The surface this binder covers is strongly acidic on one side: the end of a helix, rich in glutamate, runs into strands that carry an aspartate, arginines and a phenylalanine, with a loop from early in the chain lying alongside. It belongs to the target, an HTH marR-type domain-containing protein, of which the sequence here may be a single domain. The binder is a nanobody. Structures and binding effects alike are computed here, and nothing has been measured.

Target sequence: MSASESTLPESDESTASWDDVRDLPPSAKLVAKVLEYNETLTQSQLADETLLPPRTVRYALNRLEEEGAVDSRFSFSDARKRLYTLAIEE
Starting nanobody: QVQLVESGGGLVQAGGSLRLSCAASGFTLSTAVSHWYRQAPGKEREWVAAIYPSRSRTHYADSVKGRFTISRDNAKNTVYLQMNSLKPEDTAVYYCNVRVFDDGGNAPDYWGQGTQVTVSS

Residues are numbered sequentially along each chain, and every mutation is in the nanobody. In the starting model, CDR2 lies along the target's acidic helix end, with Y52 hydrogen-bonded to D71 and R55 and R57 both paired with D20. In CDR3, R99 forms a salt bridge with the target's E65, and D109 forms one with R82. Framework residues Y37 and W111 rest against the target's F76.

The first mutant is S54R + V100I. In CDR2, S54 hydrogen-bonds to the target's E67 and shares a backbone-backbone bond with E66; V100, in CDR3, has no steady target contact. The pair is a predicted gain and becomes the best design so far. R54 keeps the backbone bond and adds a salt bridge with E67, so the likely reason is a positive charge placed among acids. I100 still touches nothing steadily, though its share is not tested separately.

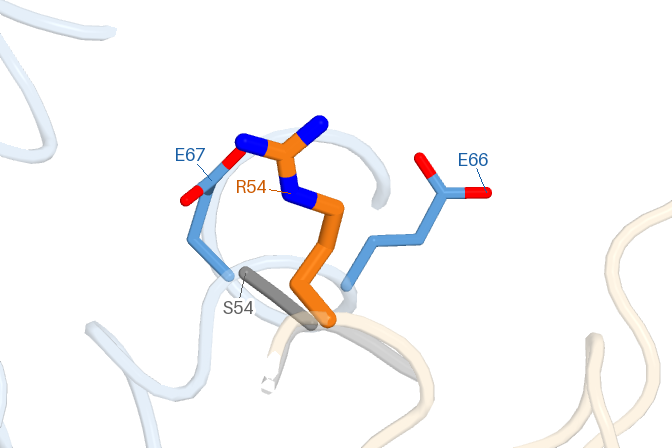
S54R beside the target's E66 and E67, with the old side chain in gray, the new one in orange and the target's residues in blue. The close-ups each come from a single predicted structure, whose polar contacts are dashed; only those that persist from model to model count as bonds in the text.

Next comes R54P + A107V. R54 holds the contacts just described, while A107, in CDR3, only grazes the target's N62. This mutant is expected to be a weaker binder, and neither mutation is kept. P54 still rests on E66 and E67 but loses the salt bridge and the backbone bond; V107 sits more firmly on N62. Proline's lack of charge probably matters, though the two changes are not separated.

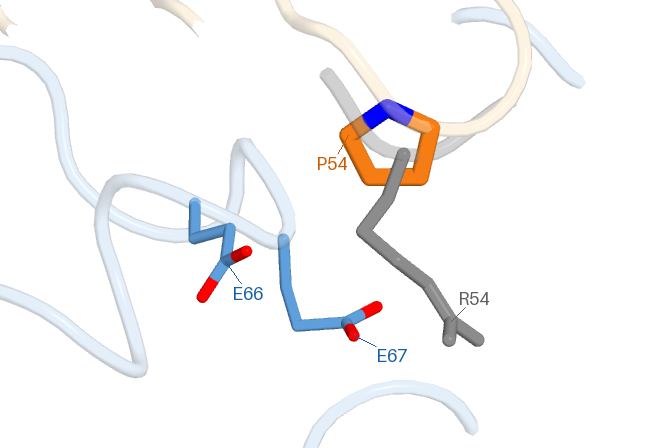
R54P beside the target's E66 and E67.

V33N + P53R + R55G changes three places. V33, in CDR1, packs against the target's E65, P53 against E66, and R55 pairs with D20. The prediction is essentially level with the best design so far, which stays in place. The binder shifts: R53's side chain hydrogen-bonds to the backbone of E66, N33 finds no steady partner, and G55 leaves D20. One arginine arrives as another goes, which may be why the effects cancel.

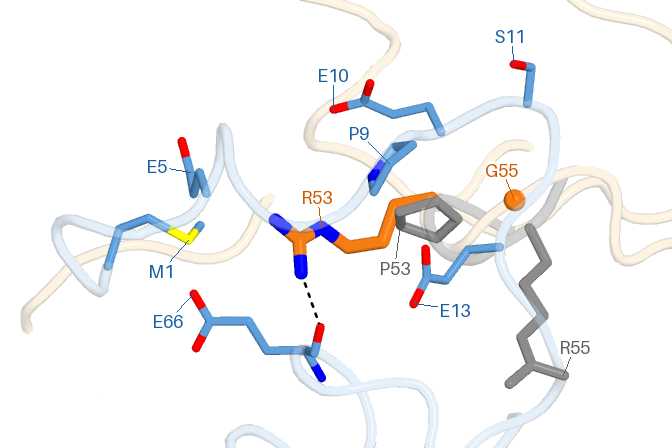
P53R and R55G near the target's E13 and E66, with the old binder laid onto the new pose.

In R54Q + H59Q, R54 again starts from its salt bridge with the target's E67, and H59 from a hydrogen bond to D71. The mutant is predicted to be harmful and is dropped. Q54 keeps the backbone bond to E66 but has no charge to offer E67, and Q59 leaves D71 to rest on A87. Either loss could contribute.

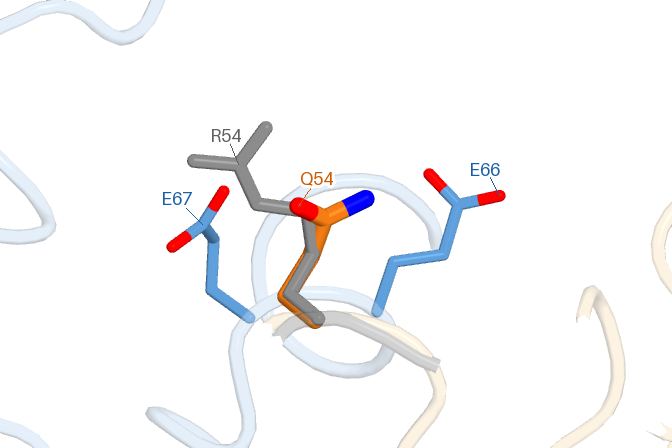
R54Q beside the target's E66 and E67.

Y52M + G104S pairs a CDR2 change with one in CDR3. Y52 packs on the target's E65 and G68 and hydrogen-bonds to D71; G104 only brushes the target's R55, R58 and Y59. A predicted loss follows, so the best design so far stands. M52 touches G68 and D71 but cannot replace the hydrogen bond, a likely part of the cost. The pose also moves, and R54 loses its backbone bond to E66.

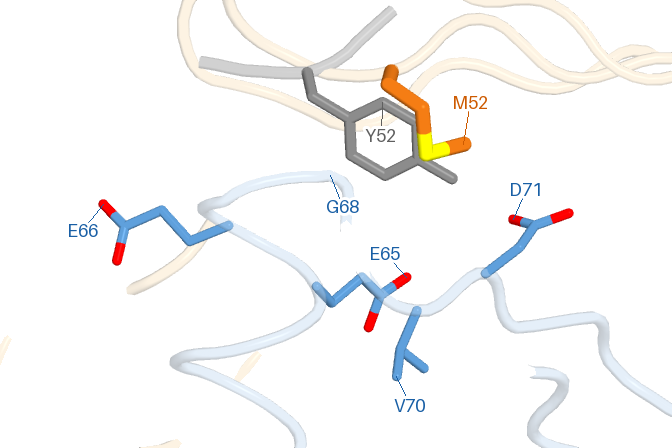
Y52M near the target's E65, G68 and D71.

The mutant P53L + R99H starts from P53 resting on the target's E66 and R99 in a salt bridge with E65, also bonded to S72 and lying close to the like-charged R82. It is expected to be a much weaker binder and goes no further. The model gives no reliable placement for either new side chain, so contacts cannot explain the drop. Histidine, usually less charged than arginine, may be a poorer partner for E65.

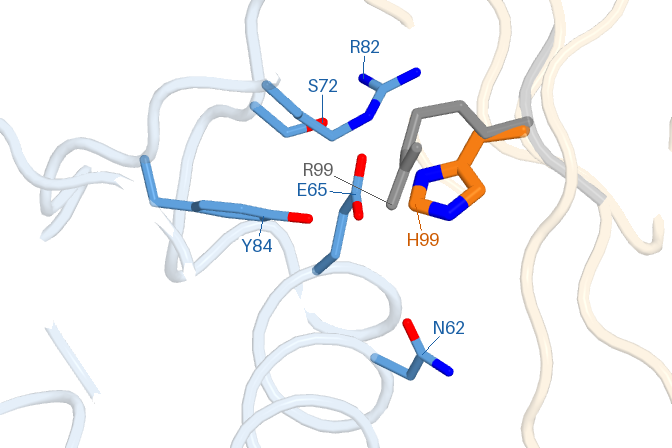
R99H near the target's E65, S72 and R82.

With Y52L + D109E, Y52 again begins at the target's E65, G68 and D71, and D109 in its salt bridge with R82. This is a large predicted loss, and the mutant is set aside. E109 keeps the salt bridge and also reaches F74, while L52 packs on G68 and D71 without the hydrogen bond. Leucine's nonpolar side chain probably suits D71 poorly, but the pose shifts too, and the size of the drop is not fully explained.

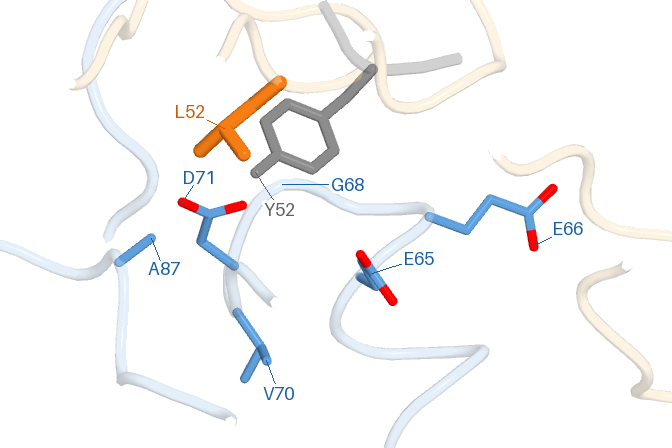
Y52L near the target's E65, G68 and D71.

S56P + D109G follows. S56, in CDR2, hardly reaches the target's E10, whereas D109 holds R82 through its salt bridge. The result is expected to be a weaker binder, leaving the best design so far unchanged. P56 has no steady contact, and G109, without a side chain, cannot pair with R82, which is the more visible loss. R99 also stops packing on E65.

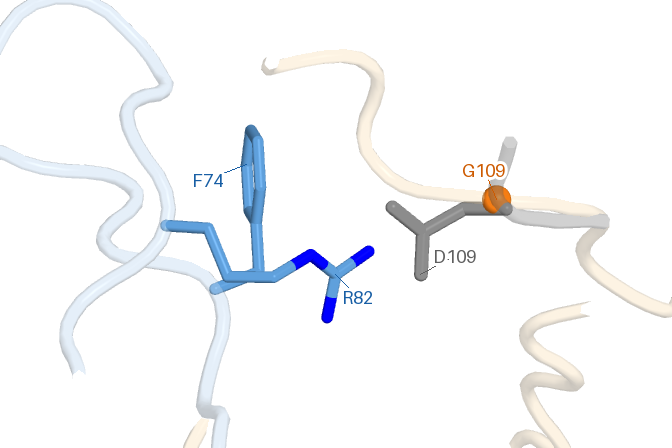
D109G near the target's F74 and R82.

R54N + D109Q removes a charge from each of two salt bridges, R54 with the target's E67 and D109 with R82. It is predicted to be harmless: about equal to the best design so far, which it does not replace. N54 hydrogen-bonds to E67 and keeps the backbone bond to E66, and Q109 hydrogen-bonds to R82. These polar contacts may make up for the lost charges.

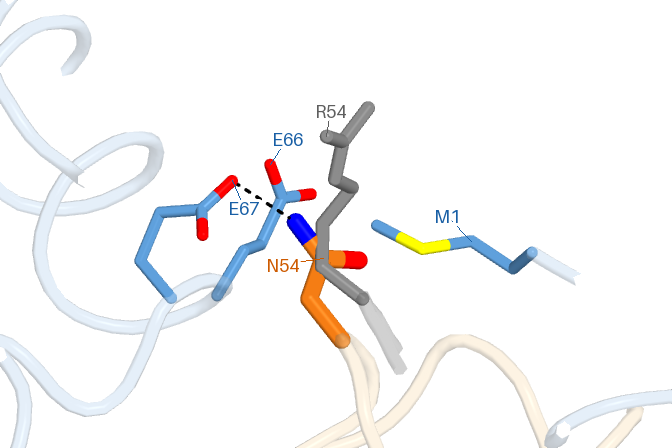
R54N near the target's E66 and E67.

V33N + P53R begins from V33 against the target's E65 and P53 against E66, with R55 left as arginine. A large predicted gain makes this the best design so far, and both mutations are kept. N33 now hydrogen-bonds to E65, and R53's side chain bonds to the backbone of E66. The binder shifts, with R54 pairing with both D20 and E67. Added positive charge beside the acids is a likely reason. The three-mutation version differed only by R55G, which therefore looks costly in that setting.

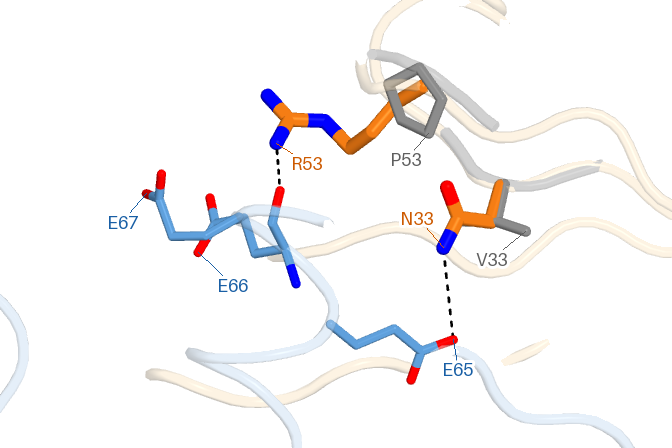
V33N and P53R near the target's E65, E66 and E67, with the old binder laid onto the new pose.

In R55N + R57N, both arginines touch the target's S14; R55 also pairs with D20, and R57 now with D71. The mutant is expected to be a much weaker binder and is not adopted. N55 has no steady contact, and N57 merely grazes S14, T15 and A16. Losing two positive charges that face acids is the probable cause, though R54 also gives up its salt bridge with E67.

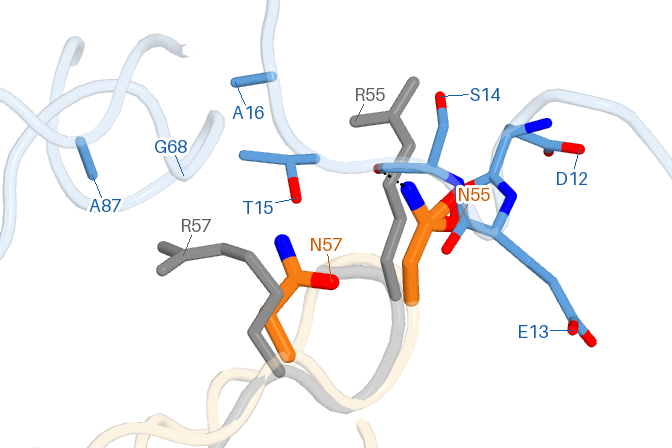
R55N and R57N near the target's S14, T15 and A16.

G104D + D109N sets a new charge in CDR3 against the removal of another. G104 barely meets the target's Y59, while D109 packs on F74 and pairs with R82. The prediction is a large loss, and the previous design remains the reference. Neither new side chain is placed reliably, so the contacts offer no explanation. Asparagine's lack of charge to pair with R82 may contribute.

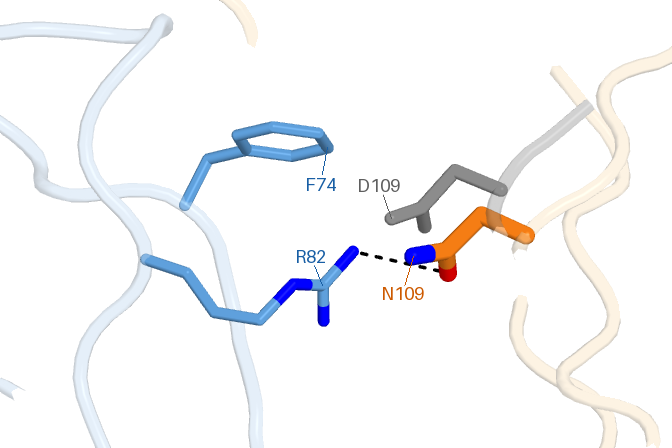
D109N near the target's F74 and R82.

For Y52H + D109E, the old Y52 packs on the target's D71, and D109 touches F74 and pairs with R82. This mutant is predicted to be harmful and is not kept. H52 bonds to the backbone of E65 and G68 but leaves D71; E109 keeps the salt bridge and loses F74. Histidine's smaller aromatic surface may be part of the cost, as may R54's loss of its bond to the backbone of E67.

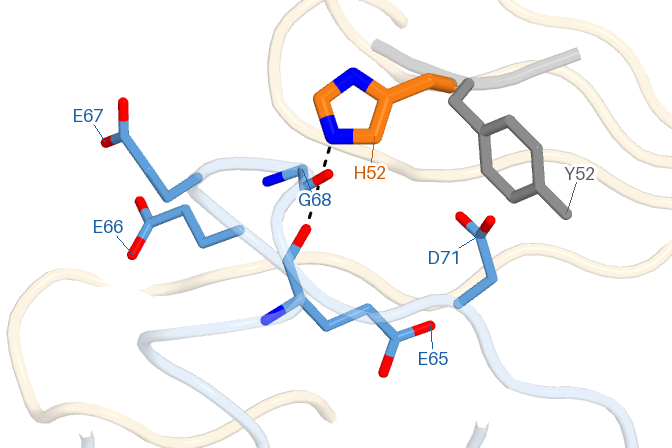
Y52H near the target's E65, G68 and D71.

R54F + F101Y alters R54, paired with the target's D20 and E67, and F101, which packs on E65 and E66 from CDR3. The pair is expected to bind far more weakly, so both original residues stay. The model settles on no dependable position for F54 or Y101. Phenylalanine cannot pair with two acids, a plausible reason, but the contribution of F101Y is unknown.

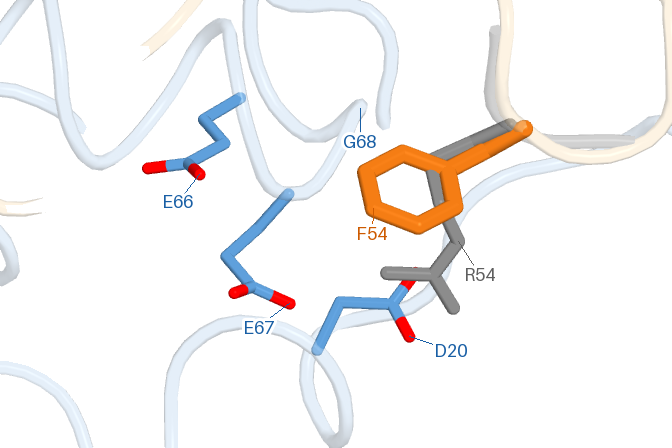
R54F near the target's D20, E66 and E67, with the mutant laid onto the earlier design's pose.

A107S + D109N stays within CDR3, where A107 packs on the target's N62 and D109 on F74, with its salt bridge to R82. Here too the predicted loss is large, and neither mutation is retained. Both new side chains lack a trustworthy placement. The missing negative charge opposite R82 may matter, but A107S could share the blame.

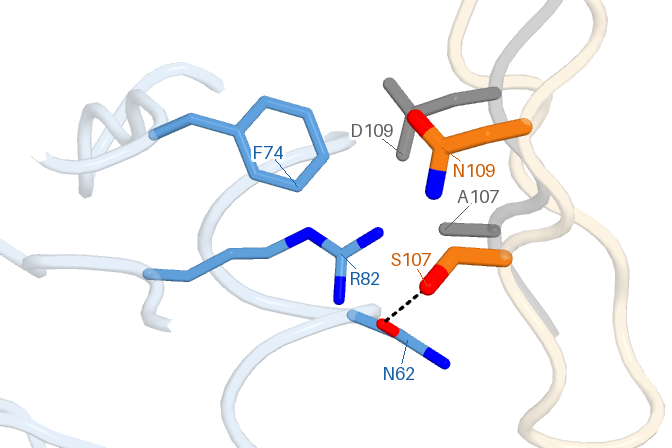
A107S and D109N near the target's N62, F74 and R82.

R53S + R54Q takes two neighboring arginines out of CDR2: R53, bonded to the backbone of the target's E66, and R54, paired with D20 and E67. The mutant is a predicted loss, and the best design so far keeps its arginines. S53 has no steady contact. Q54 bonds to the backbone of E66 and still packs on E67 and G68, but without a salt bridge. The loss of positive charge fits the result.

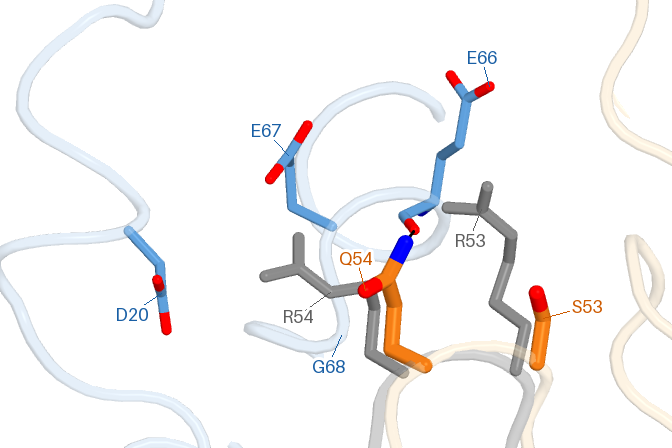
R53S and R54Q near the target's D20, E66 and E67.

R53Y + R55M starts from R53 on the target's E66 and R55 touching S14 and paired with D20. It is expected to be a much weaker binder and is left behind. Y53 still bonds to the backbone of E66, and M55 still packs on S14, so what clearly disappears is the charge, including the salt bridge with D20. That is the likeliest reason, with the two positions unresolved.

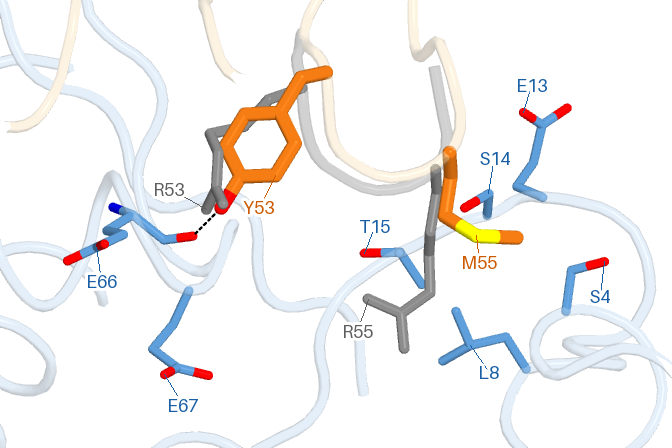
R53Y and R55M near the target's S14, E66 and E67.

N33V + R53A returns position 33 to its starting residue and puts alanine at 53. N33 hydrogen-bonds to the target's E65, and R53 to the backbone of E66. A large predicted loss results, and both mutations are rejected. V33 and A53 barely reach those glutamates, the pose shifts, and R57 loses its salt bridge with D71. Small or nonpolar side chains probably serve these acids poorly.

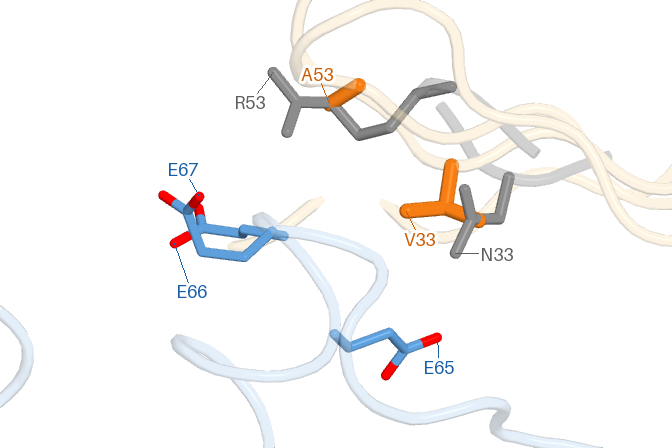
N33V and R53A near the target's E65, E66 and E67.

R55G + D102G + P108A combines CDR2 and CDR3. R55 packs on the target's S14 and pairs with D20, while D102 and P108 have no steady contact. The mutant is a predicted gain and becomes the best design so far, with all three mutations kept. G55 only grazes E13, and G102 and A108 still touch nothing steadily. R54 continues to pair with D20, but N33 loses E65, so the contacts do not explain the gain. Nor can it be assigned to any one mutation.

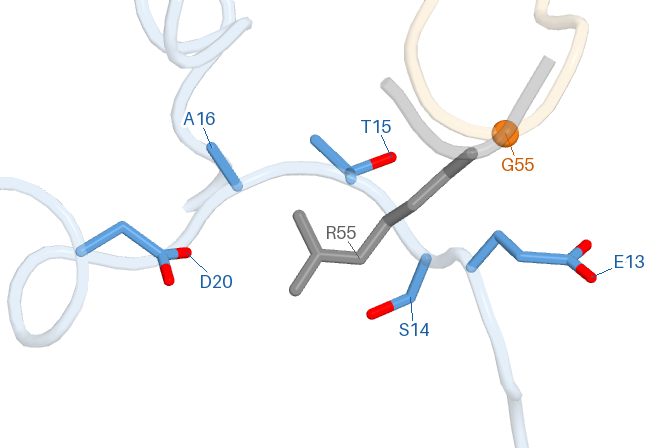
R55G near the target's E13, S14 and D20.

That mutant is the overall best, with a large predicted gain over the starting nanobody. It carries V33N, P53R, S54R, R55G, V100I, D102G and P108A.

Final nanobody: QVQLVESGGGLVQAGGSLRLSCAASGFTLSTANSHWYRQAPGKEREWVAAIYRRGSRTHYADSVKGRFTISRDNAKNTVYLQMNSLKPEDTAVYYCNVRIFGDGGNAADYWGQGTQVTVSS

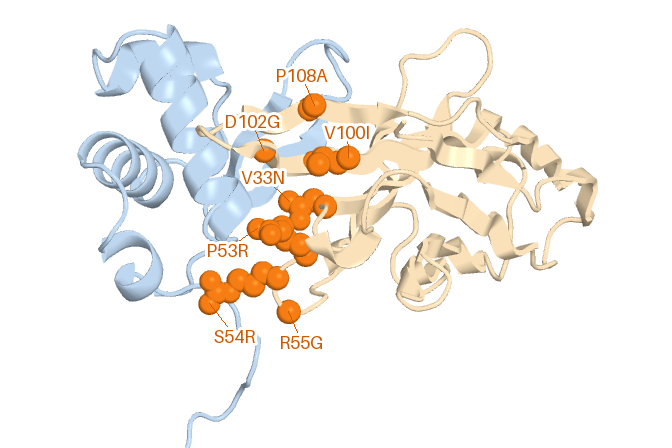
The whole final complex, with the target in pale blue, the binder in pale orange and the side chains that differ from the start as orange spheres.

What this target wants, according to the predictions, is positive charge from CDR2. Arginine is favored at 53 and 54, facing the target's E66, E67 and D20; proline, glutamine and phenylalanine at 54 all came with losses, while asparagine held level alongside D109Q. R57, paired with D71, is also worth keeping, though it was changed only together with R55. Position 55 depends on its surroundings: glycine looks costly in one setting, yet belongs to the final design.

Y52 is best left as tyrosine, since methionine, leucine and histidine all accompanied losses. In CDR3, the model favors R99 for the target's E65, aromatic F101 against E65 and E66, and a negative charge at 109 for R82. Asparagine at 109 twice came with large losses, glutamine was tolerated once, and glutamate kept the salt bridge but never came with a gain. G105 supplies a backbone bond to N62, while framework residues Y37 and W111 cover F74, and W47 covers R73; these four were never varied.

The main thing to avoid is replacing the CDR2 arginines with nonpolar side chains. Most mutations were tested in combination, so the advice for single positions remains tentative.